The target is ATP synthase subunit delta from Bacillota.

Target sequence: MAELVGKRYASSLFEVGIELNKLDDFHSQLEFIEKTFRSEEKLIQILEHPRISKGEKRRMLENIFTQNISKEILNFLFIIIDKRREDSLMDIVREYNTLFKEYKGILEIEAVTAVSMKEDAKEKLKLVLKNRFKKEIQLSNSIDPSIIGGVVLKMDNKVIDSSLKSQLKEMESIIKGVSL

Starting minibinder sequence: DLIKQMQKDAIRNDPGIKKEIDDFFEGLANDLLPDDSKKDKKKAKKLMKKAFIDYLLRAVDSDDPRKLFLEATQEIIQIIRDFLKEHRKKAANN

Backbone model:
């Protein structure tokens, strides 16, 4: 249920981001909000507390975020408070990030290694992967000491699915555009 | 190369990729062959899926995947045309 609510609110915000050409701005602002709540456990407790008034929650968000987020995102947070969906906020952020990465064609790759990768090794691998897949690469490193050498690359198929949808849509357009 | 093998394995085995391809070509067959029998639509779907999956696998290894995409598109167009021609023959004989 919370995941379904998160998808609806995230889709709505994403559509506004497309219309206003602010997808990147919204993405950055939502990341800032997520990091703020992750670093301050008391803030999420206050936001979700049923006895704290809507006005007090709005004021808290305004005081914390006015310098770092736009009016559009702040108003979106106010809508979440007004609809009593505060407990879905993190799901909304995650769903927006999913939509954003799919739209931008970002390929998420996990590099599993026996020891932590150095930053320059990550950047070199990221460049190789970017050139190979012709996508922006979001590279993370996970450590599995049981690996006896080398690098195991784990790739979420989400970017393949997004590229697949785009190719199928283009193919459909071509096919329906010809005389049959 | 490890990256290419991972892509090919996903194309061959990922249930989500398989479902999306299947759903797309089922919809395309229904849209473009509306008067064909269920059996003929299913046959057309299988042929179109095969052409597209073959393209995807070859594109992984190709320096010119756009050319392969356009060739697969033309093959699929021809499959549809062939089924439309066969249906028109059947309708004319009835």
């Amino acid at each position: 249920m919370a995941e379904l609510v998160g998808k609806r609110y995230a889709s709505s915000l994403f559509e506004v981001g497309i219309e206003l050409n602010k997808l990147d701005d919204f993405h950055s602002q939502l990341e800032f909000i997520e990091k703020t709540f992750r670093s301050e456990e008391k803030l999420i407790q206050i936001l979700e507390h049923p006895r704290i008034s809507k006005g007090e929650k709005r004021r808290m968000l305004e005081n914390i975020f006015t310098q770092n987020i736009s009016k559009e995102i702040l108003n979106f947070l106010f809508i979440i408070i007004d609809k009593r969906r505060e407990d879905s906020l993190m799901d909304i952020v995650r769903e927006y990030n999913t939509l954003f990465k799919e739209y931008k064609g970002i390929l998420e790759i996990e590099a599993v290694t026996a020891v932590s990768m150095k930053e320059d090794a990550k950047e070199k691998l990221k460049l190789v992967l970017k050139n190979r897949f012709k996508k922006e690469i979001q590279l993370s490193n996970s450590i599995d000491p049981s690996i006896i050498g080398g690098v195991v690359l784990k790739m979420d198929n989400k970017v393949i699915d997004s590229s697949l949808k785009s190719q199928l849509k283009e193919m459909e357009s071509i096919i329906k555009g010809v005389s049959l | 190369d490890l990256i290419k093998q991972m892509q090919k394995d996903a194309i061959r085995n990922d249930p989500g990729i398989k479902k999306e391809i299947d759903d797309f070509f089922e919809g395309l067959a229904n849209d473009l062959l509306p008067d064909d029998s269920k059996k003929d639509k299913k046959k057309a779907k299988k042929l179109m899926k095969k052409a597209f999956i073959d393209y995807l696998l070859r594109a992984v290894d190709s320096d010119d995947p756009r050319k392969l995409f356009l060739e697969a598109t033309q093959e699929i167009i021809q499959i549809i045309r062939d089924f439309l021609k066969e249906h028109r023959k059947k309708a004319a004989n009835n």

Every structure here is computed, and all statements about binding are drawn from those predictions, not from measurement.

## Design 1: positions 7 and 81

Mutating the binder from Q to M at position 7 and from R to W at position 81 decreases predicted affinity. Neither residue at position 7 keeps a contact with the target. In binder helix 4, R81 donates a hydrogen bond to the backbone of target S179, whereas W81 lies against target V178 and L180. Trading that bond for nonpolar contact may be unfavorable, although the two mutations cannot be separated. The starting sequence remains the incumbent.

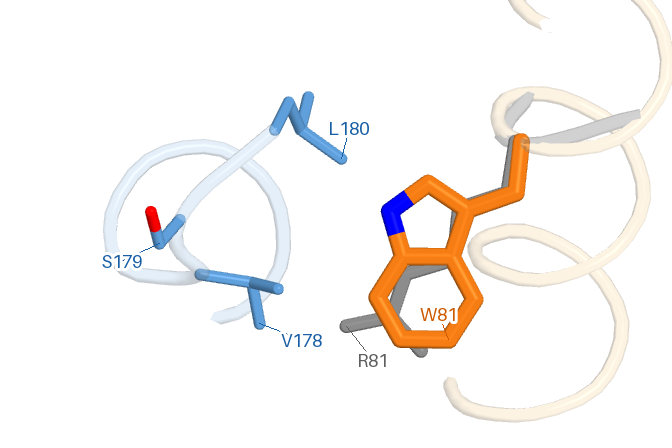
R to W at binder position 81 beside target V178, S179 and L180, with the old side chain gray, the new one orange and target residues blue. Dashes in these pictures mark polar contacts in a single prediction; the description keeps to bonds found in a majority of the models.

## Design 2: position 53

With I to T at position 53, the design ranks about level with the incumbent, which is retained. The side chain in binder helix 3 becomes smaller and more polar, but neither version engages the target consistently.

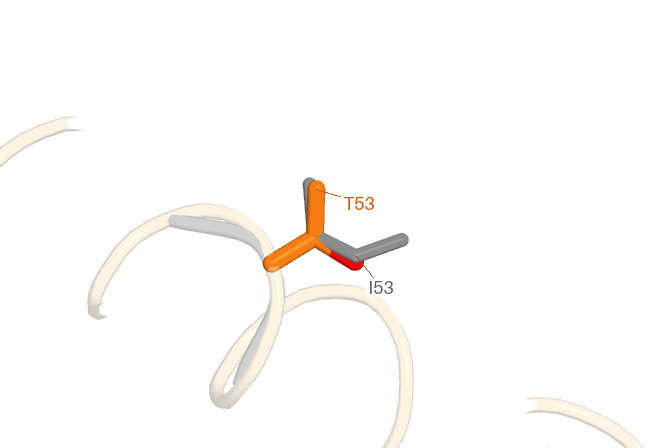
I to T at binder position 53, with no target residue near enough to draw.

## Design 3: position 4

K to H at position 4 leaves predicted affinity essentially unchanged and is not kept. This loop position has no lasting target contact in either form. Elsewhere, binder Q7 reaches target S162 and L164, and binder I17 meets target I148, while binder E20 and I21 leave L164. The rearrangement brings no evident net benefit.

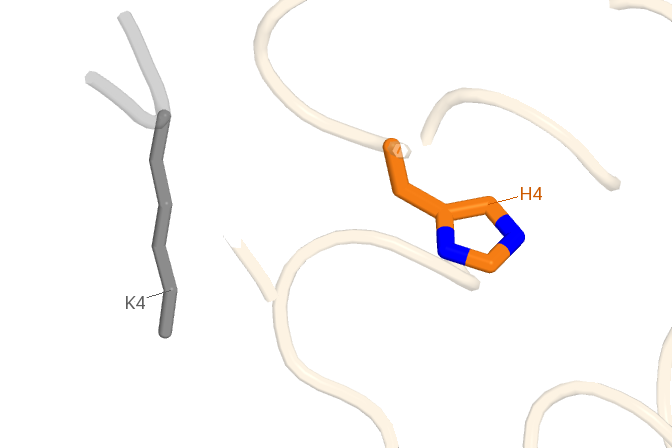
K to H at binder position 4, with no target residue in drawing range.

## Design 4: positions 10 and 20

Together, A to E at position 10 and E to M at position 20 are predicted to stabilize the complex. Binder A10 has no regular partner, but the longer E10 rests on target G149 and hydrogen-bonds to the backbone of G150. Glycines lack side chains, which leaves their backbone accessible to such bonds. In binder helix 2, E20 lies against target L164 and K165, whereas M20 meets target I148, a natural partner for a flexible nonpolar side chain.

The binder's N-terminal loop also gains contacts, L2 with target K124 and L125, and Q7 with target G150. Either mutation could drive the improvement, and both pass into the new incumbent.

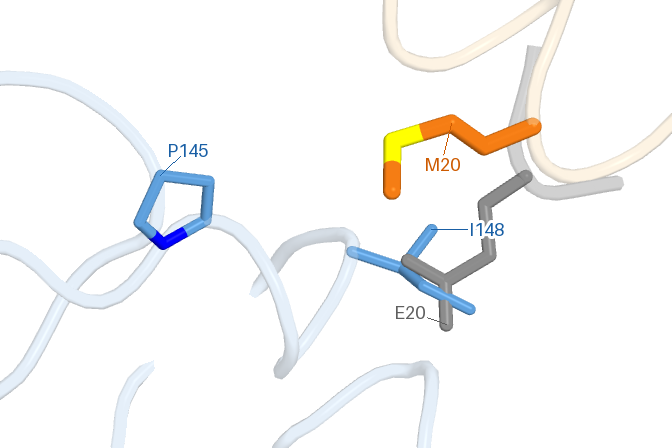
E to M at binder position 20, shown with target P145 and I148.

## Design 5: position 53

Applied to the new incumbent, I to T at position 53 is expected to hurt and is discarded. Again neither residue holds a target contact, so the interface does not explain the result. A mutation that is neutral in one sequence can evidently rank lower in another.

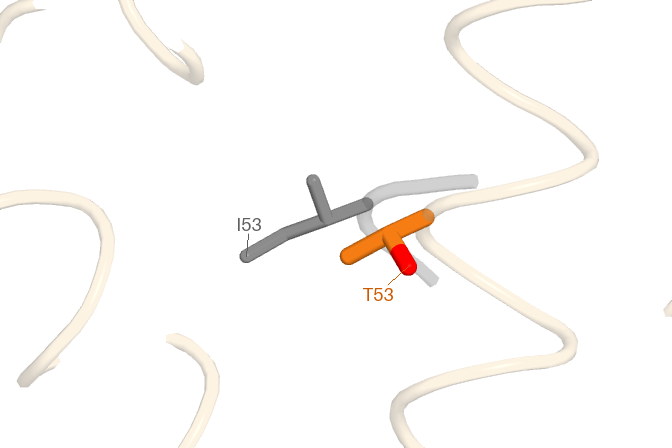
I to T at binder position 53, with no target residue close enough to appear.

## Design 6: positions 6 and 84

The design carrying M to E at position 6 and L to W at position 84 ranks lower, and the incumbent stands. Binder M6 grazes target M117 and V151, and binder L84 grazes target L180, but neither replacement maintains a contact. Binder L2 and Q7 also lose the packing gained in design 4. A charge near nonpolar target residues may unsettle the N-terminal loop, though the tryptophan could also contribute.

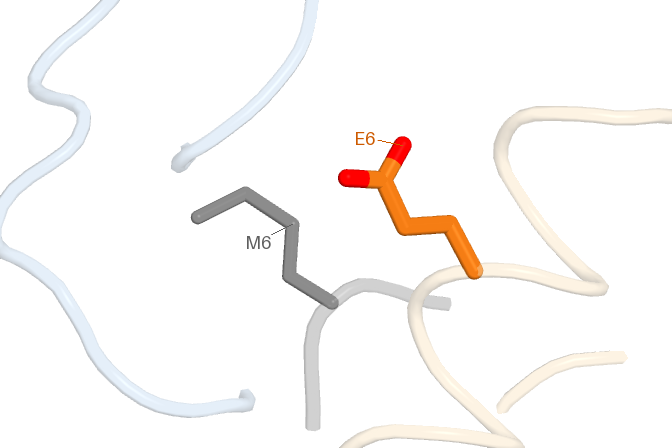
M to E at binder position 6, with no target residue near enough to show.

## Design 7: positions 25 and 28

Predicted affinity decreases with F to S at position 25 and L to V at position 28, so neither is adopted. Binder F25 sits against L168 in the target's C-terminal helix, a contact that the small, polar serine gives up. Binder V28, like the leucine before it, only brushes target E172, I175 and K176. The binder also shifts, and its Q7 loses a hydrogen bond to the backbone of target S162. Removal of the aromatic ring is a plausible cause, but it is not tested alone.

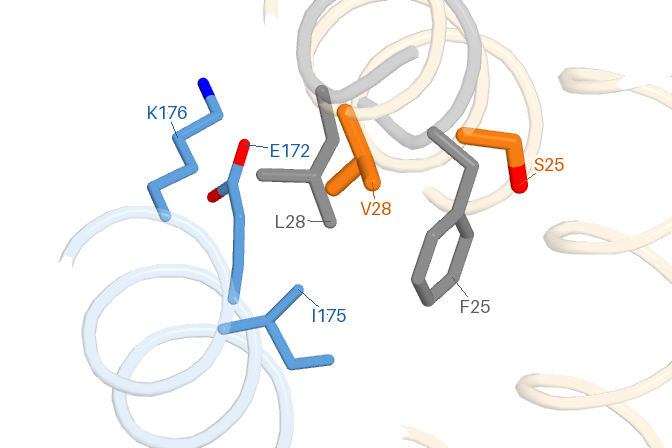
L to V at binder position 28 and F to S at position 25, with target E172, I175 and K176.

## Design 8: positions 4 and 36

Combining K to F at position 4 with D to L at position 36 increases predicted affinity, and this design becomes the incumbent. Both mutations replace a charged loop residue with a nonpolar one. Binder F4 makes a glancing contact with target Q167 that K4 lacks, while position 36 remains without a partner. Binder F52 also regains target L164, a contact lost in design 4. These modest changes explain the gain only in part.

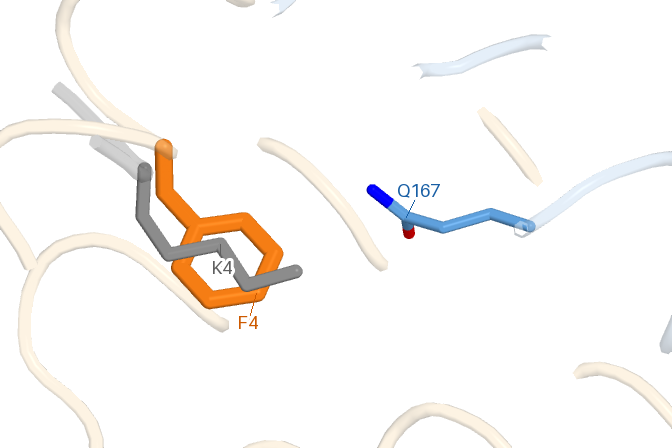
K to F at binder position 4, next to target Q167.

## Design 9: positions 10 and 29

E to I at position 10 and A to V at position 29 are predicted to destabilize the complex greatly, and both are dropped. The isoleucine side chain cannot reproduce the hydrogen bond from binder E10 to the backbone of target G150, and the contact with target G149 disappears too. Binder position 29 has no stable target contact in either form. This points toward position 10, although an effect of valine on binder helix 2 cannot be excluded.

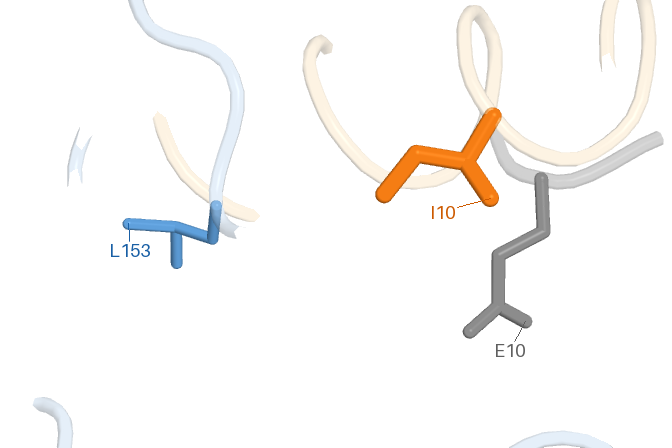
E to I at binder position 10, shown with target L153.

## Design 10: positions 28 and 73

With L to Y at position 28 and T to Y at position 73, the design ranks far lower and is set aside. In the incumbent, binder T73 fits against target M171 and I174, and binder L28 skims target E172, I175 and K176. The mutant cannot be placed reliably on the target, so its contacts are unknown. One or both tyrosines may be too large for the space around the target helix.

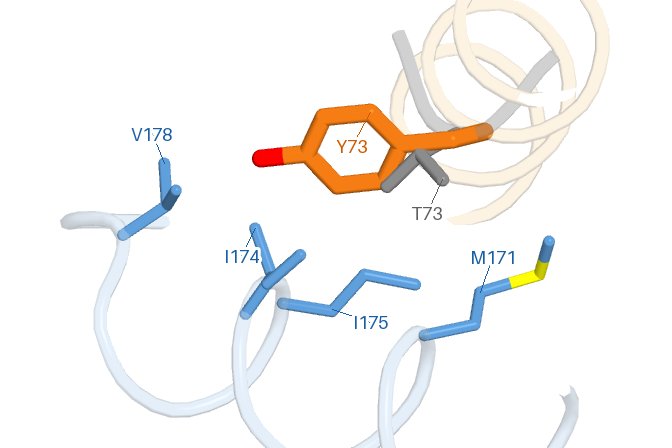
T to Y at binder position 73, with target M171, I174, I175 and V178.

## Design 11: positions 7 and 31

Q to W at position 7, paired with D to E at position 31, sharply decreases predicted affinity, leaving the incumbent in place. Binder Q7 touches target G150 and L164 and hydrogen-bonds to target Q167 and the S162 backbone. W7 keeps the backbone bond and spreads over target S162, S163, L164 and Q167, but loses the bond to Q167, while binder F52 parts from L164.

Binder E31 behaves like D31, forming a salt bridge with target K176 close to the like charge of target E172. Crowding by tryptophan is therefore the likelier explanation, though it is not isolated.

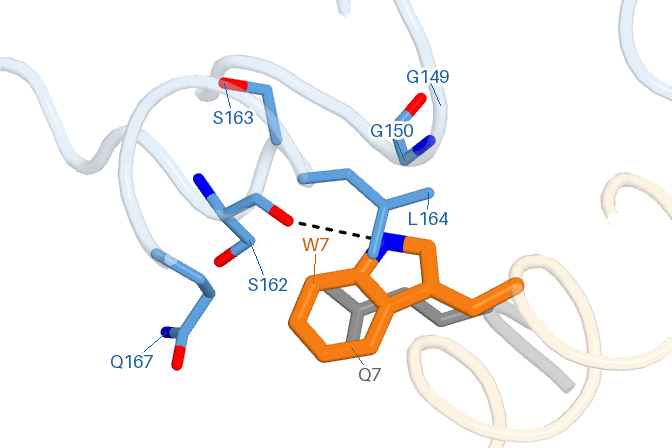
Q to W at binder position 7, among target G149, G150, S162, S163, L164 and Q167.

## Design 12: position 7

On its own, Q to S at position 7 is expected to help, and it gives the new incumbent. Serine holds none of the glutamine's contacts, but the binder's N-terminal loop rearranges. Binder L2 moves from target L125 and V128 to Q167. Binder I3 moves from target V151 to the strand residue L153 and forms a backbone hydrogen bond with target S162. A small residue at position 7 may permit a loop placement that larger ones hinder.

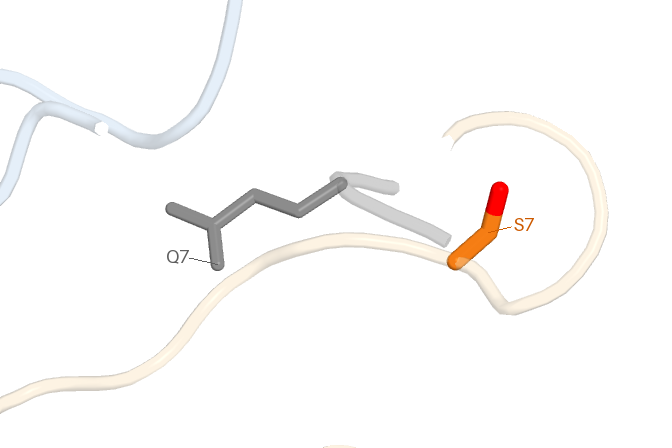
Q to S at binder position 7, with no target residue within drawing distance.

## Design 13: positions 3 and 10

A large decrease in predicted affinity follows I to S at position 3 and E to Y at position 10, and neither is carried forward. Binder S3 loses the isoleucine's contact with target L153 and its backbone bond to S162, only brushing S162 and Q167. Binder E10 by now merely grazes target V115, whereas Y10 hydrogen-bonds to the backbone of target I148. Meanwhile, binder I17 separates from target I148 and G149. The new bond apparently cannot offset these losses, to which both mutations may contribute.

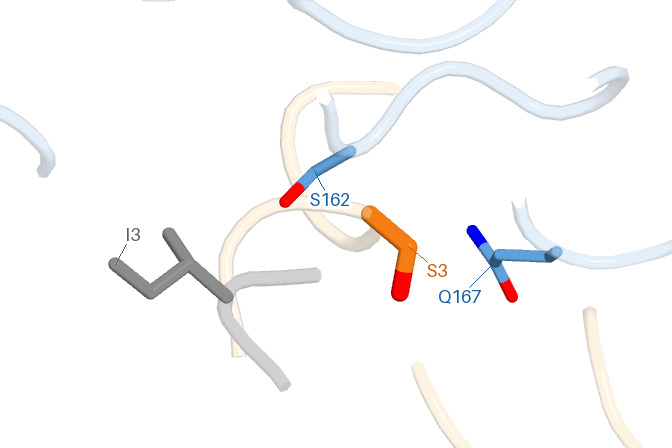
I to S at binder position 3, near target S162 and Q167.

## Design 14: positions 2 and 84

L to Q at position 2 with L to M at position 84 is expected neither to help nor to hurt, so the incumbent stays. Binder Q2 hydrogen-bonds to target Q167 where L2 simply rests against it, and binder M84 meets target L180 more fully than L84 does. Both pairings are chemically reasonable, yet together they offer no clear advantage.

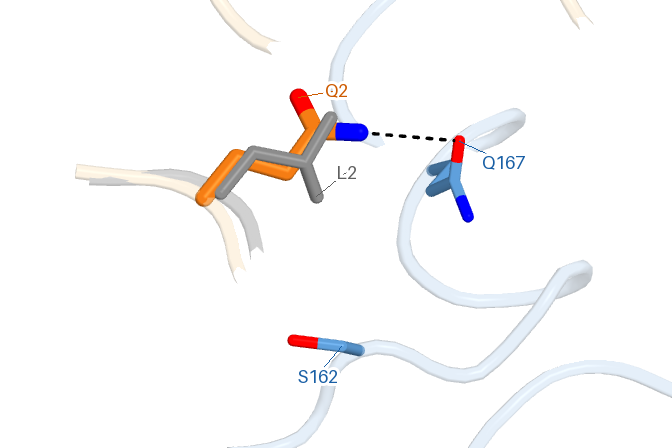
L to Q at binder position 2, alongside target S162 and Q167.

## Design 15: positions 31 and 66

After D to Y at position 31 and R to L at position 66, the ranking is about the same, and the incumbent is kept. Binder Y31 leans on target K176 in place of the aspartate's salt bridge, and binder L66 gives up the arginine's salt bridge with target E170. These bridges may contribute little, or their loss may be balanced by new packing and by relief of the repulsion between binder D31 and target E172.

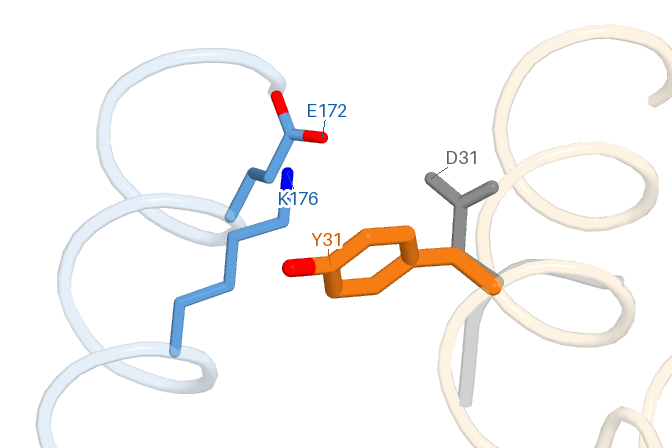
D to Y at binder position 31, with target E172 and K176.

## What the predictions favor

Design 12 is the best overall, ranking far higher than the start with a confidently predicted interface. It carries K to F at position 4, Q to S at position 7, A to E at position 10, E to M at position 20 and D to L at position 36.

Final sequence: DLIFQMSKDEIRNDPGIKKMIDDFFEGLANDLLPDLSKKDKKKAKKLMKKAFIDYLLRAVDSDDPRKLFLEATQEIIQIIRDFLKEHRKKAANN

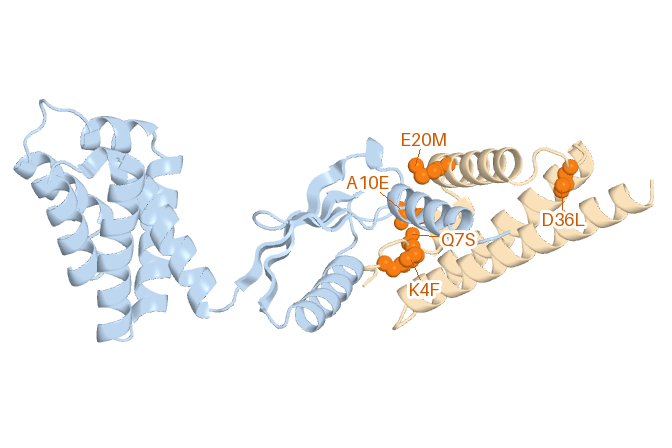
The final complex, with the target pale blue, the binder pale orange and the side chains that differ from the start as orange spheres.

The predictions favor a largely nonpolar surface around the target's C-terminal helix and tail. Binder F24, F25, F52, L56 and F69 cover target L164, L168 and M171, while binder T73, I76, I77, I80 and L32 continue the cover along target I174, I175, V178 and L180. Binder I17 and M20 link this surface to the target loop at I148. Among the polar contacts, binder Y55 bonds to target Q167 and binder R81 to the backbone of target S179, whereas the salt bridges from binder positions 31 and 66 appear replaceable as a pair.

Near the binder's N terminus, the clearest preference is for a small serine at position 7. Paired mutations also suggest keeping a nonpolar residue at position 3, against target L153, and glutamate at position 10, although the final contacts do not explain the latter. With the same caution about pairs, the predictions disfavor serine at binder positions 3 and 25, glutamate at 6, tryptophan at 7, 81 and 84, isoleucine or tyrosine at 10, and tyrosines at 28 and 73 together.